Substitutions in an antibody Fv against an SMc04008-like domain-containing protein

Target, an SMc04008-like domain-containing protein (possibly one domain of it): MTNPIPEQSQTEIEAAAFRRLVQHLREHTEVQNLDLMNLAGFCRNCLSKWYRAEAGERGFELSDPDAREIIYGMPYEEWKSRYQKGPKQDHK

Starting Fv, with each chain numbered sequentially: VH: EVKLEESGGGLVQPGGSLKLSCAASGFTDDIVIMSWVRQTPDKRLELVAATMEIIDDDYYPDSVKGRFTISRDRAKNTLYLQMSSLKSEDTAMYYCTRLPMGPGRTSGYWGQGTLVTVSA VL: DIVMTQSQKFMSTSVGDRVTVTCKASQNVRSVVAWYQQKPGQSPKGLIYSASNRYSGVPDRFIGSGSGTDFTLTISNVQSGDLAEYFCQQRLEFPYTFGAGTKLELK

Folding the sequences together gives this model.
Amino acid sequence: MTNPIPEQSQTEIEAAAFRRLVQHLREHTEVQNLDLMNLAGFCRNCLSKWYRAEAGERGFELSDPDAREIIYGMPYEEWKSRYQKGPKQDHK
Amino acid sequence: EVKLEESGGGLVQPGGSLKLSCAASGFTDDIVIMSWVRQTPDKRLELVAATMEIIDDDYYPDSVKGRFTISRDRAKNTLYLQMSSLKSEDTAMYYCTRLPMGPGRTSGYWGQGTLVTVSA
Amino acid sequence: DIVMTQSQKFMSTSVGDRVTVTCKASQNVRSVVAWYQQKPGQSPKGLIYSASNRYSGVPDRFIGSGSGTDFTLTISNVQSGDLAEYFCQQRLEFPYTFGAGTKLELK
């Protein structure tokens, strides 16, 4: 069976699903980037790098901090100070 | 071909310092754990430093915390281990390692090792 | 940290034999265990990942098994080149920790 959804609408659906994924990760700050890396081989920072790379392929130059801010909804340094824990150490 | 090559080991007196280097070739911007693993004379393997640039974090076990510092020069594709206040129990073969994160199916990469001997 | 225990430091065998190296984790690591071979004068080399999957180029006689806390590496039809030290490692959670090793020796 072919997918009846036109390509333009498919692109919009994929974008909406991606935004939902990103929002879900923002809401679950207890899930560490290292946990995601160990489980799945990618994390929030990977999403920012992919976003930046895809933008670059389409002629849009994003800085690394700006791409991270797009994924986290805040500057990464702020998210790191609030929520990130290092690998199995006593504290950050 | 992918290669890790350590250097900088040698004989040093207790309290001394050494800086180990690990030249990497054949690698690109992969998402990996870069680390130093030592093998003591009794053959035990111990992680002594790791860096995960993807999360801007480093790890050190208590046995070396405050004395060892891992760092990376991405432009030179080189990993470093700065060791200070060396003790006789730090005597070991030091390996540079590169391990893909996640459930990945690729083997981790190990260098040939560089020997550090701490002796009075 | 998760402790990986290899209770036998040494095992004696003969060419052609079957030998089993054991490894116990201090807590459930599911199947996220790797095995390494280290020959004299060499760095460790990966054999098995995810408890039972051989890396490319590893002979079929190396068989990994187990889940949870109990893991084994079985070497069937032992060859002289298999006389080495074998280490297990858990990769479920950081820091990834190693067993103390089991040295396989010729009788």
């Amino acid at each position: 069976m072919t997918n009846p959804i036109p390509e333009q609408s498919q692109t919009e659906i994929e974008a909406a699903a991606f935004r939902r994924l990103v929002q879900h990760l923002r809401e679950h700050t207890e899930v560490q980037n290292l946990d995601l890396m160990n489980l799945a081989g990618f994390c929030r920072n990977c999403l920012s790098k992919w976003y930046r790379a895809e933008a670059g392929e389409r002629g849009f130059e994003l800085s690394d901090p700006d791409a991270r801010e797009i994924i986290y909804g805040m500057p990464y340094e702020e998210w790191k100070s609030r929520y990130q824990k290092g690998p199995k150490q006593d504290h950050k | 071909e992918v290669k890790l090559e350590e250097s900088g080991g040698g004989l040093v007196q207790p309290g001394g310092s050494l800086k180990l280097s690990c030249a990497a070739s054949g690698f690109t911007d992969d998402i990996v754990i870069m680390s130093w693993v030592r093998q003591t004379p009794d053959k035990r393997l111990e992680l002594v430093a790791a860096t995960m640039e993807i999360i801007d974090d480093d790890y050190y076990p208590d046995s070396v915390k405050g004395r060892f510092t891992i760092s990376r020069d991405r432009a030179k594709n080189t990993l470093y281990l700065q060791m200070s206040s060396l003790k006789s129990e730090d005597t070991a073969m030091y390996y540079c390692t590169r391990l893909p994160m996640g459930p990945g199916r690729t083997s981790g990469y190990w260098g040939q090792g560089t020997l550090v001997t701490v002796s009075a | 940290d998760i402790v990986m225990t290899q209770s036998q430091k040494f095992m004696s065998t003969s060419v052609g034999d079957r030998v089993t190296v054991t490894c116990k984790a201090s807590q459930n690591v599911r199947s996220v265990v790797a095995w390494y071979q280290q020959k004299p004068g060499q760095s460790p080399k990966g054999l098995i990942y995810s408890a039972s999957n051989r890396y490319s180029g590893v002979p079929d006689r190396f068989i990994g098994s187990g889940s949870g806390t109990d893991f084994t590496l079985t070497i069937s039809n032992v060859q002289s080149g298999d006389l080495a030290e074998y280490f297990c490692q858990q990769r479920l959670e950081f820091p990834y920790t190693f067993g103390a090793g089991t040295k396989l020796e010729l009788k």

All structures and binding effects described here come from computation rather than experiment.

VH Y59, in CDR-H2, rests against target P87. What does Y59→N do? It is predicted to weaken binding, and the model cannot place the Fv with confidence. A small amide probably cannot replace what tyrosine offers this proline, so the starting Fv remains the baseline.

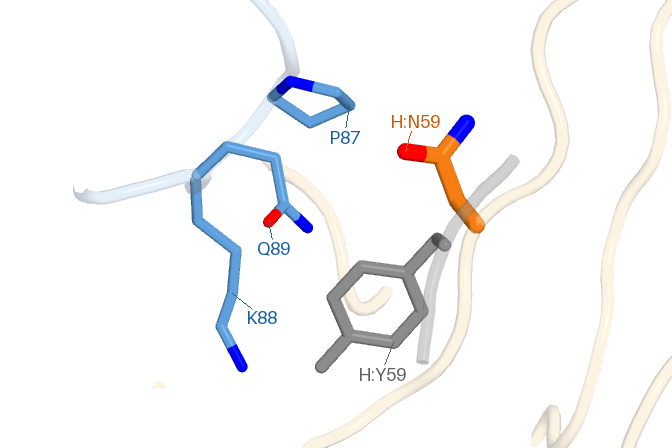
VH Y59→N near target P87, K88 and Q89, with the old side chain gray, the new one orange and the target blue. In every panel, a dashed line is a polar contact in that particular model; the description keeps to bonds found in a majority of the models.

What about VL R30→N, at a CDR-L1 residue that only grazes target L39? The design ranks about the same and is not kept. Asparagine finds no lasting partner, which suggests that this marginal contact contributes little.

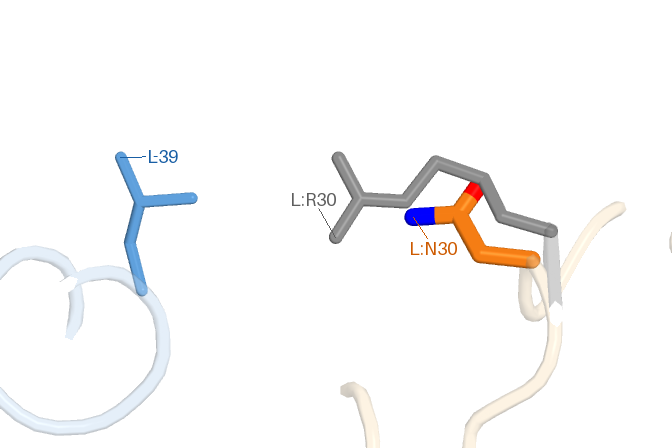
VL R30→N near target L39.

In CDR-L3, VL F94 lies against target L34 and P87. How does F94→T fare? Predicted affinity falls, and the binding position becomes uncertain. Threonine likely offers too little nonpolar surface to stand in for the ring, so F94 stays.

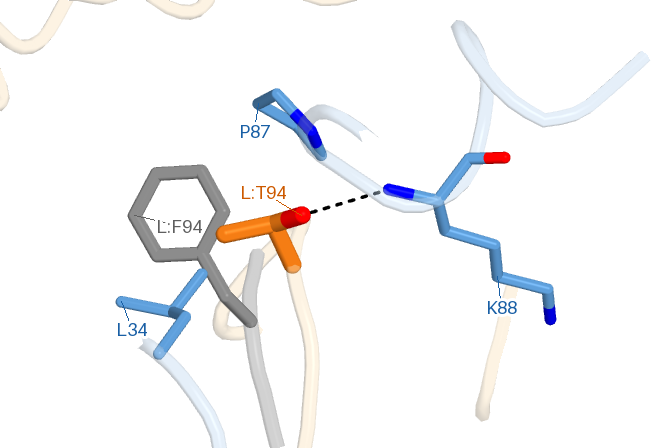
VL F94→T near target L34, P87 and K88.

VH D57, in CDR-H2, brushes target G86 and P87. What follows from D57→E? The substitution is predicted to strengthen binding, and this design becomes the baseline. E57 hydrogen-bonds to target Q84 and settles against G86 and P87, while neighboring VH D56 switches its salt bridge from target R68 to K80. The extra methylene probably gives the same charge a more useful reach.

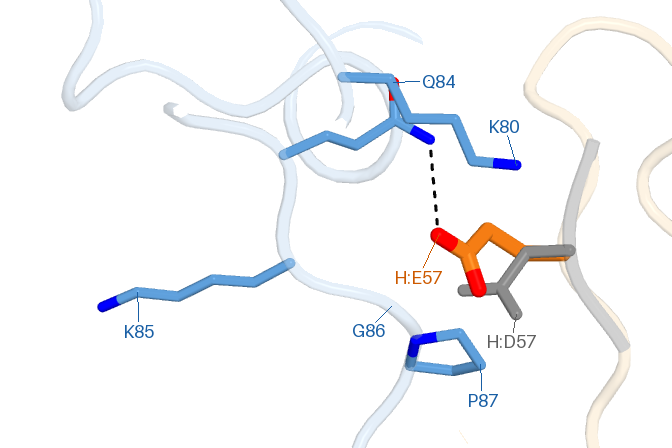
VH D57→E near target K80, Q84, G86 and P87.

The backbone of VL L92, in CDR-L3, hydrogen-bonds to target N38. Does L92→V change the ranking? It comes out about level, and the baseline is unchanged. Valine only skims N38, but VH D30 gains a salt bridge with target K49, so small gains and losses may cancel.

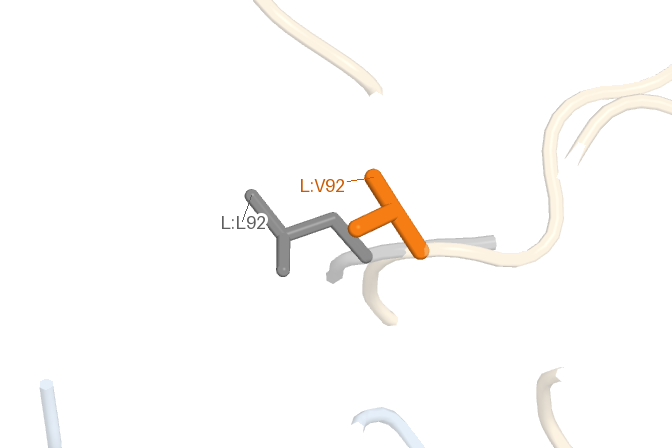
VL L92→V, with no target residue near enough to draw.

VH D56, in CDR-H2, forms a salt bridge with target K80 and sits close to the like charge of target E77. What is the effect of D56→Y? The design ranks better and becomes the baseline, carrying E57 along. Y56 hydrogen-bonds to target R68 and leans on target Y76, while VH E57 takes over the bridge to K80. The gain plausibly comes from a polar aromatic that suits both partners and removes the repulsion from E77.

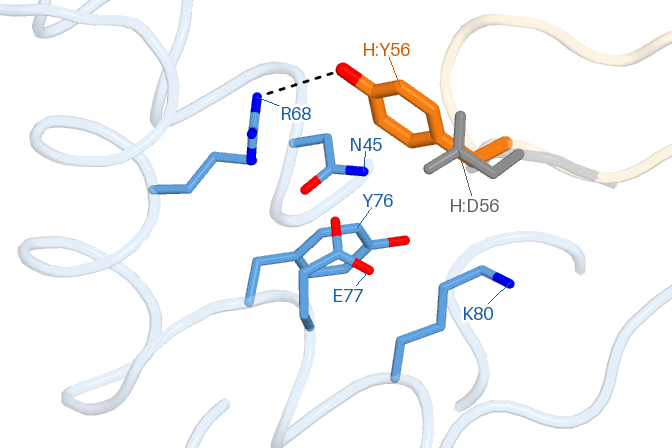
VH D56→Y near target R68, Y76, E77 and K80.

VH Y59 now touches target P87 and K88. What happens with Y59→F? Predicted affinity falls sharply, and the substitution is dropped. The ring still meets P87 and also touches target L34, but in CDR-H3, VH G102 loses its backbone hydrogen bond to target M37 and VH P103 leaves target A40. With asparagine also ranking worse, the position seems to need both ring and hydroxyl, although the contacts show no direct role for the hydroxyl.

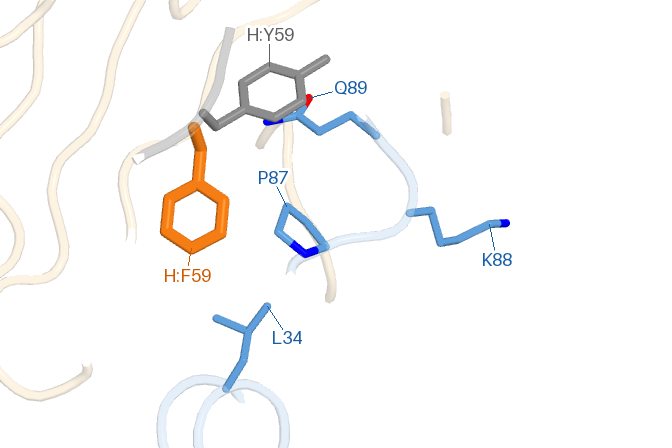
VH Y59→F near target L34, P87, K88 and Q89.

How does the baseline respond to VH D58→T, at a CDR-H2 residue in faint contact with target P87? Predicted binding is essentially unchanged, and D58 stays. Threonine makes the same faint contact, so the negative charge here appears dispensable.

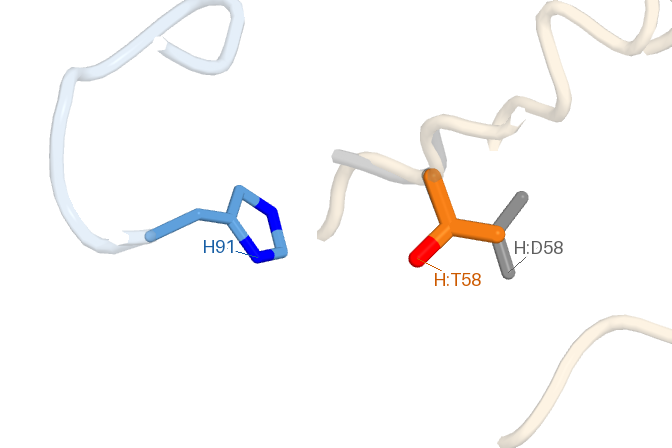
VH D58→T near target H91.

VH E57 bridges to target K80, hydrogen-bonds to Q84 and lies along G86 and P87. What does E57→K do? The design ranks far worse, with no reliable placement on the target, and is set aside. Reversing the charge likely turns attraction to K80 into repulsion.

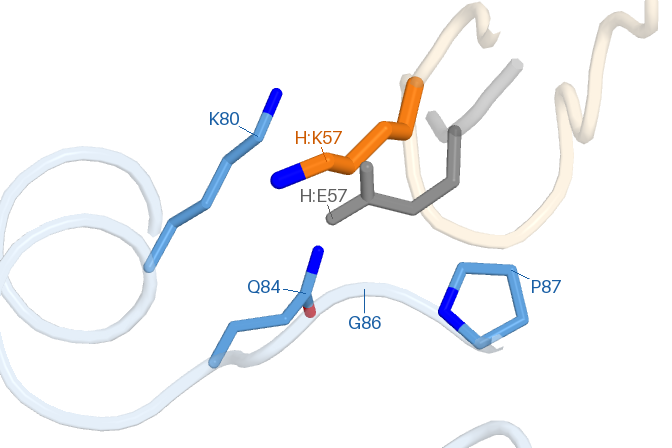
VH E57→K near target K80, Q84, G86 and P87.

And VH E57→L, which puts a nonpolar side chain among those same partners? It is predicted to weaken binding greatly, so glutamate remains. Of the old contacts, leucine keeps only target P87, and the bond between VH G102 and target M37 disappears as well. Taken with aspartate and lysine, this suggests that the position needs both negative charge and sufficient length.

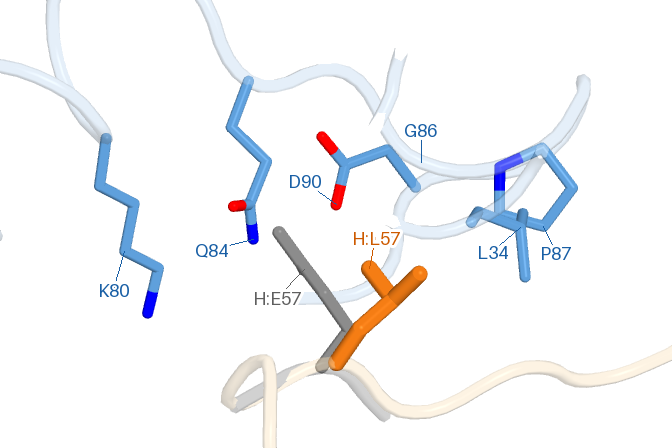
VH E57→L near target K80, Q84, G86 and P87.

VH I55, in CDR-H2, nestles against target N33 and L34, and its backbone hydrogen-bonds to target Y76 and Q84. What comes of I55→Q? Predicted affinity drops steeply, and the baseline stands. The complex can no longer be modelled with confidence, perhaps because a flexible amide fits poorly where a branched hydrocarbon sat.

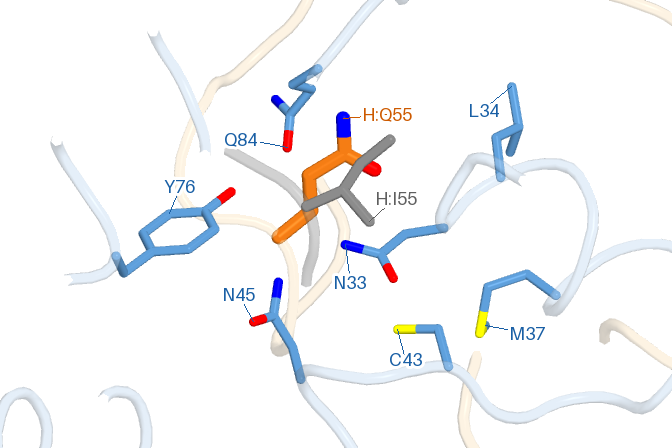
VH I55→Q near target N33, L34, Y76 and Q84.

What if the same isoleucine is trimmed away from target N33 and L34 by VH I55→A? This design ranks far worse and is not kept. The Fv shifts, leaving A55 against target G86 and P87, and VH I54 loses its hold on target N45 and C46. A methyl group is probably too small to anchor the loop in its original place.

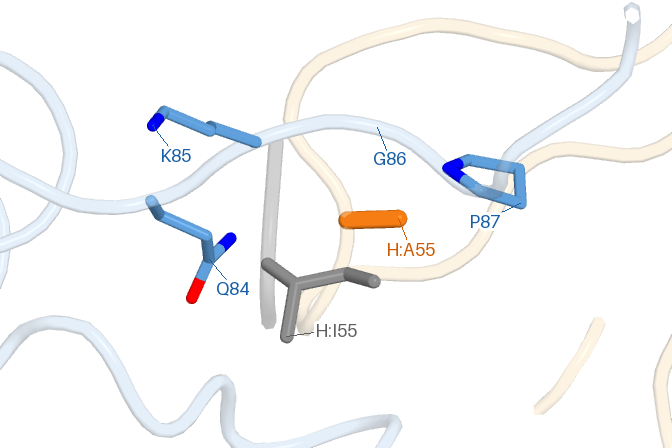
VH I55→A near target Q84, K85, G86 and P87, with the old Fv overlaid on the new pose.

How does VH I55→Y fare, placing a ring at that site beside target N33 and L34? It is predicted to weaken binding severely and yields no dependable arrangement, so I55 stays. Since polar, smaller and larger replacements all lose heavily, the site appears to select for shape as well as nonpolar character.

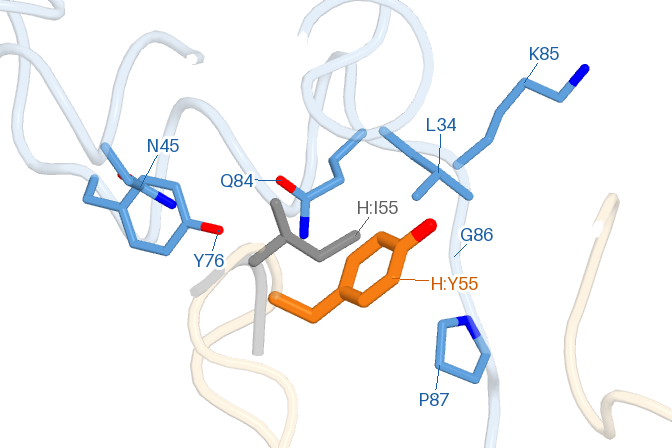
VH I55→Y near target L34, N45, Y76 and Q84.

Over in CDR-H1, VH I31 contacts target M37 and C46. What does I31→Y bring? Predicted affinity rises, and Y31 joins Y56 and E57 in the baseline. Tyrosine gives up M37, keeps C46 and adds a hydrogen bond to target W50, while the backbone of VH Y56 gains one to target K80. The longer side chain probably helps by reaching a polar partner that isoleucine cannot bond with.

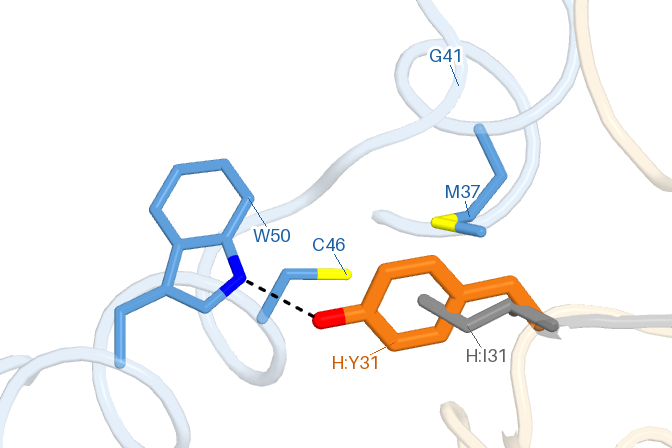
VH I31→Y near target M37, G41, C46 and W50.

VL E93, in CDR-L3, makes glancing contact with target K88. What is the result of E93→Q? The ranking hardly moves, and E93 is retained. Glutamine has no persistent contact, suggesting that the charge here adds little. The salt bridge between VH E57 and target K80 also drops out, so that bond alone may not account for the value of E57.

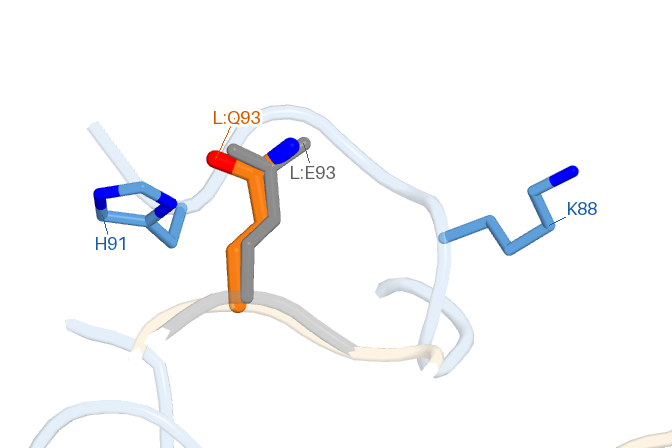
VL E93→Q near target K88 and H91.

VH T106 lies in CDR-H3 and has no stable partner on the target. How does T106→H compare? Predicted affinity holds about steady, as does the baseline. Histidine finds no partner either, so this position probably lies outside the binding surface.

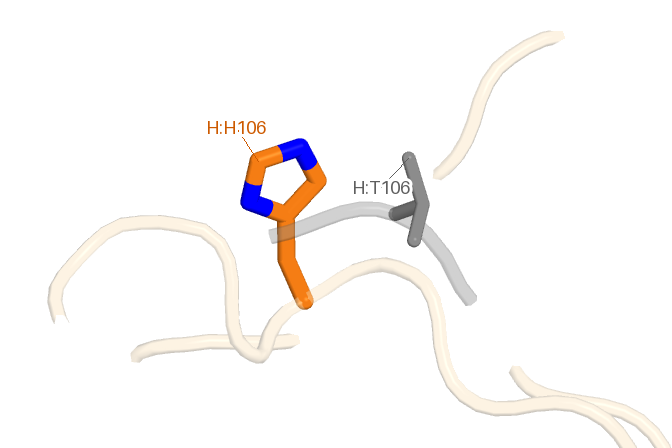
VH T106→H, with the old Fv overlaid on the new pose and no target residue near enough to draw.

VH Y56 hydrogen-bonds to target R68, rests on target Y76 and bonds through its backbone to K80. What follows from Y56→I? The design ranks far worse and is discarded. The Fv moves, I56 ends up against target Q84 and K85, and the hydrogen bonds from VH Y31 to target W50 and from VH I54 to target N45 are lost. Removing aspartate's charge thus seems insufficient by itself, and tyrosine's ring and hydroxyl likely help hold the loop in place.

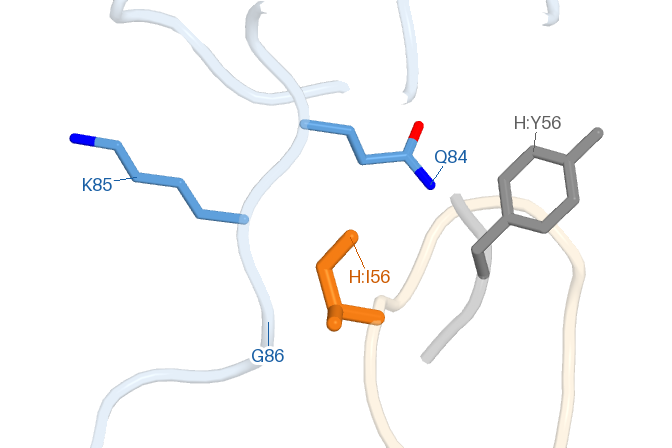
VH Y56→I near target Q84, K85 and G86, with the old Fv overlaid on the new pose.

The best design overall carries VH I31→Y/D56→Y/D57→E. It ranks far better than the starting Fv, and its interface is modelled with confidence.

Final sequence: VH: EVKLEESGGGLVQPGGSLKLSCAASGFTDDYVIMSWVRQTPDKRLELVAATMEIIYEDYYPDSVKGRFTISRDRAKNTLYLQMSSLKSEDTAMYYCTRLPMGPGRTSGYWGQGTLVTVSA VL: DIVMTQSQKFMSTSVGDRVTVTCKASQNVRSVVAWYQQKPGQSPKGLIYSASNRYSGVPDRFIGSGSGTDFTLTISNVQSGDLAEYFCQQRLEFPYTFGAGTKLELK

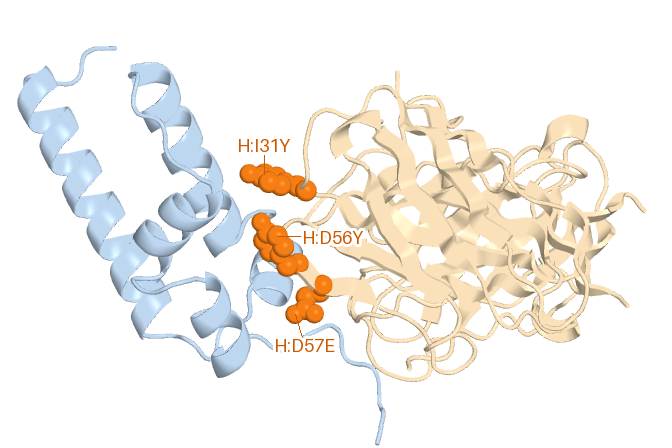
The final complex, with the target pale blue, the Fv pale orange and the side chains of VH I31→Y/D56→Y/D57→E as orange spheres.

The predictions favor a binder that grips this target mainly through CDR-H2. They prefer isoleucine at VH 55 against the helical target residues N33 and L34, tyrosine at VH 56 for target R68 and Y76, and glutamate at VH 57 for target K80, Q84 and the loop at G86 and P87. Target P87 is also flanked by VH Y59 and VL F94, both best left as they are among the options tried. In CDR-H1, tyrosine at VH 31 is favored for reaching target C46 and W50.

Other modelled contacts were never tested by substitution. VH I54 meets target M37, N45, C46 and K49, VH M101 to P103 cover target M37, L39 and A40, and VL Y96 hydrogen-bonds to target N38.

The predictions argue against a polar, tiny or bulky residue at VH 55, isoleucine at VH 56, a positive or nonpolar side chain at VH 57, losing even the hydroxyl at VH 59, and a small polar residue at VL 94. The substitutions tried at VH 58 and 106 and at VL 30, 92 and 93 make little predicted difference.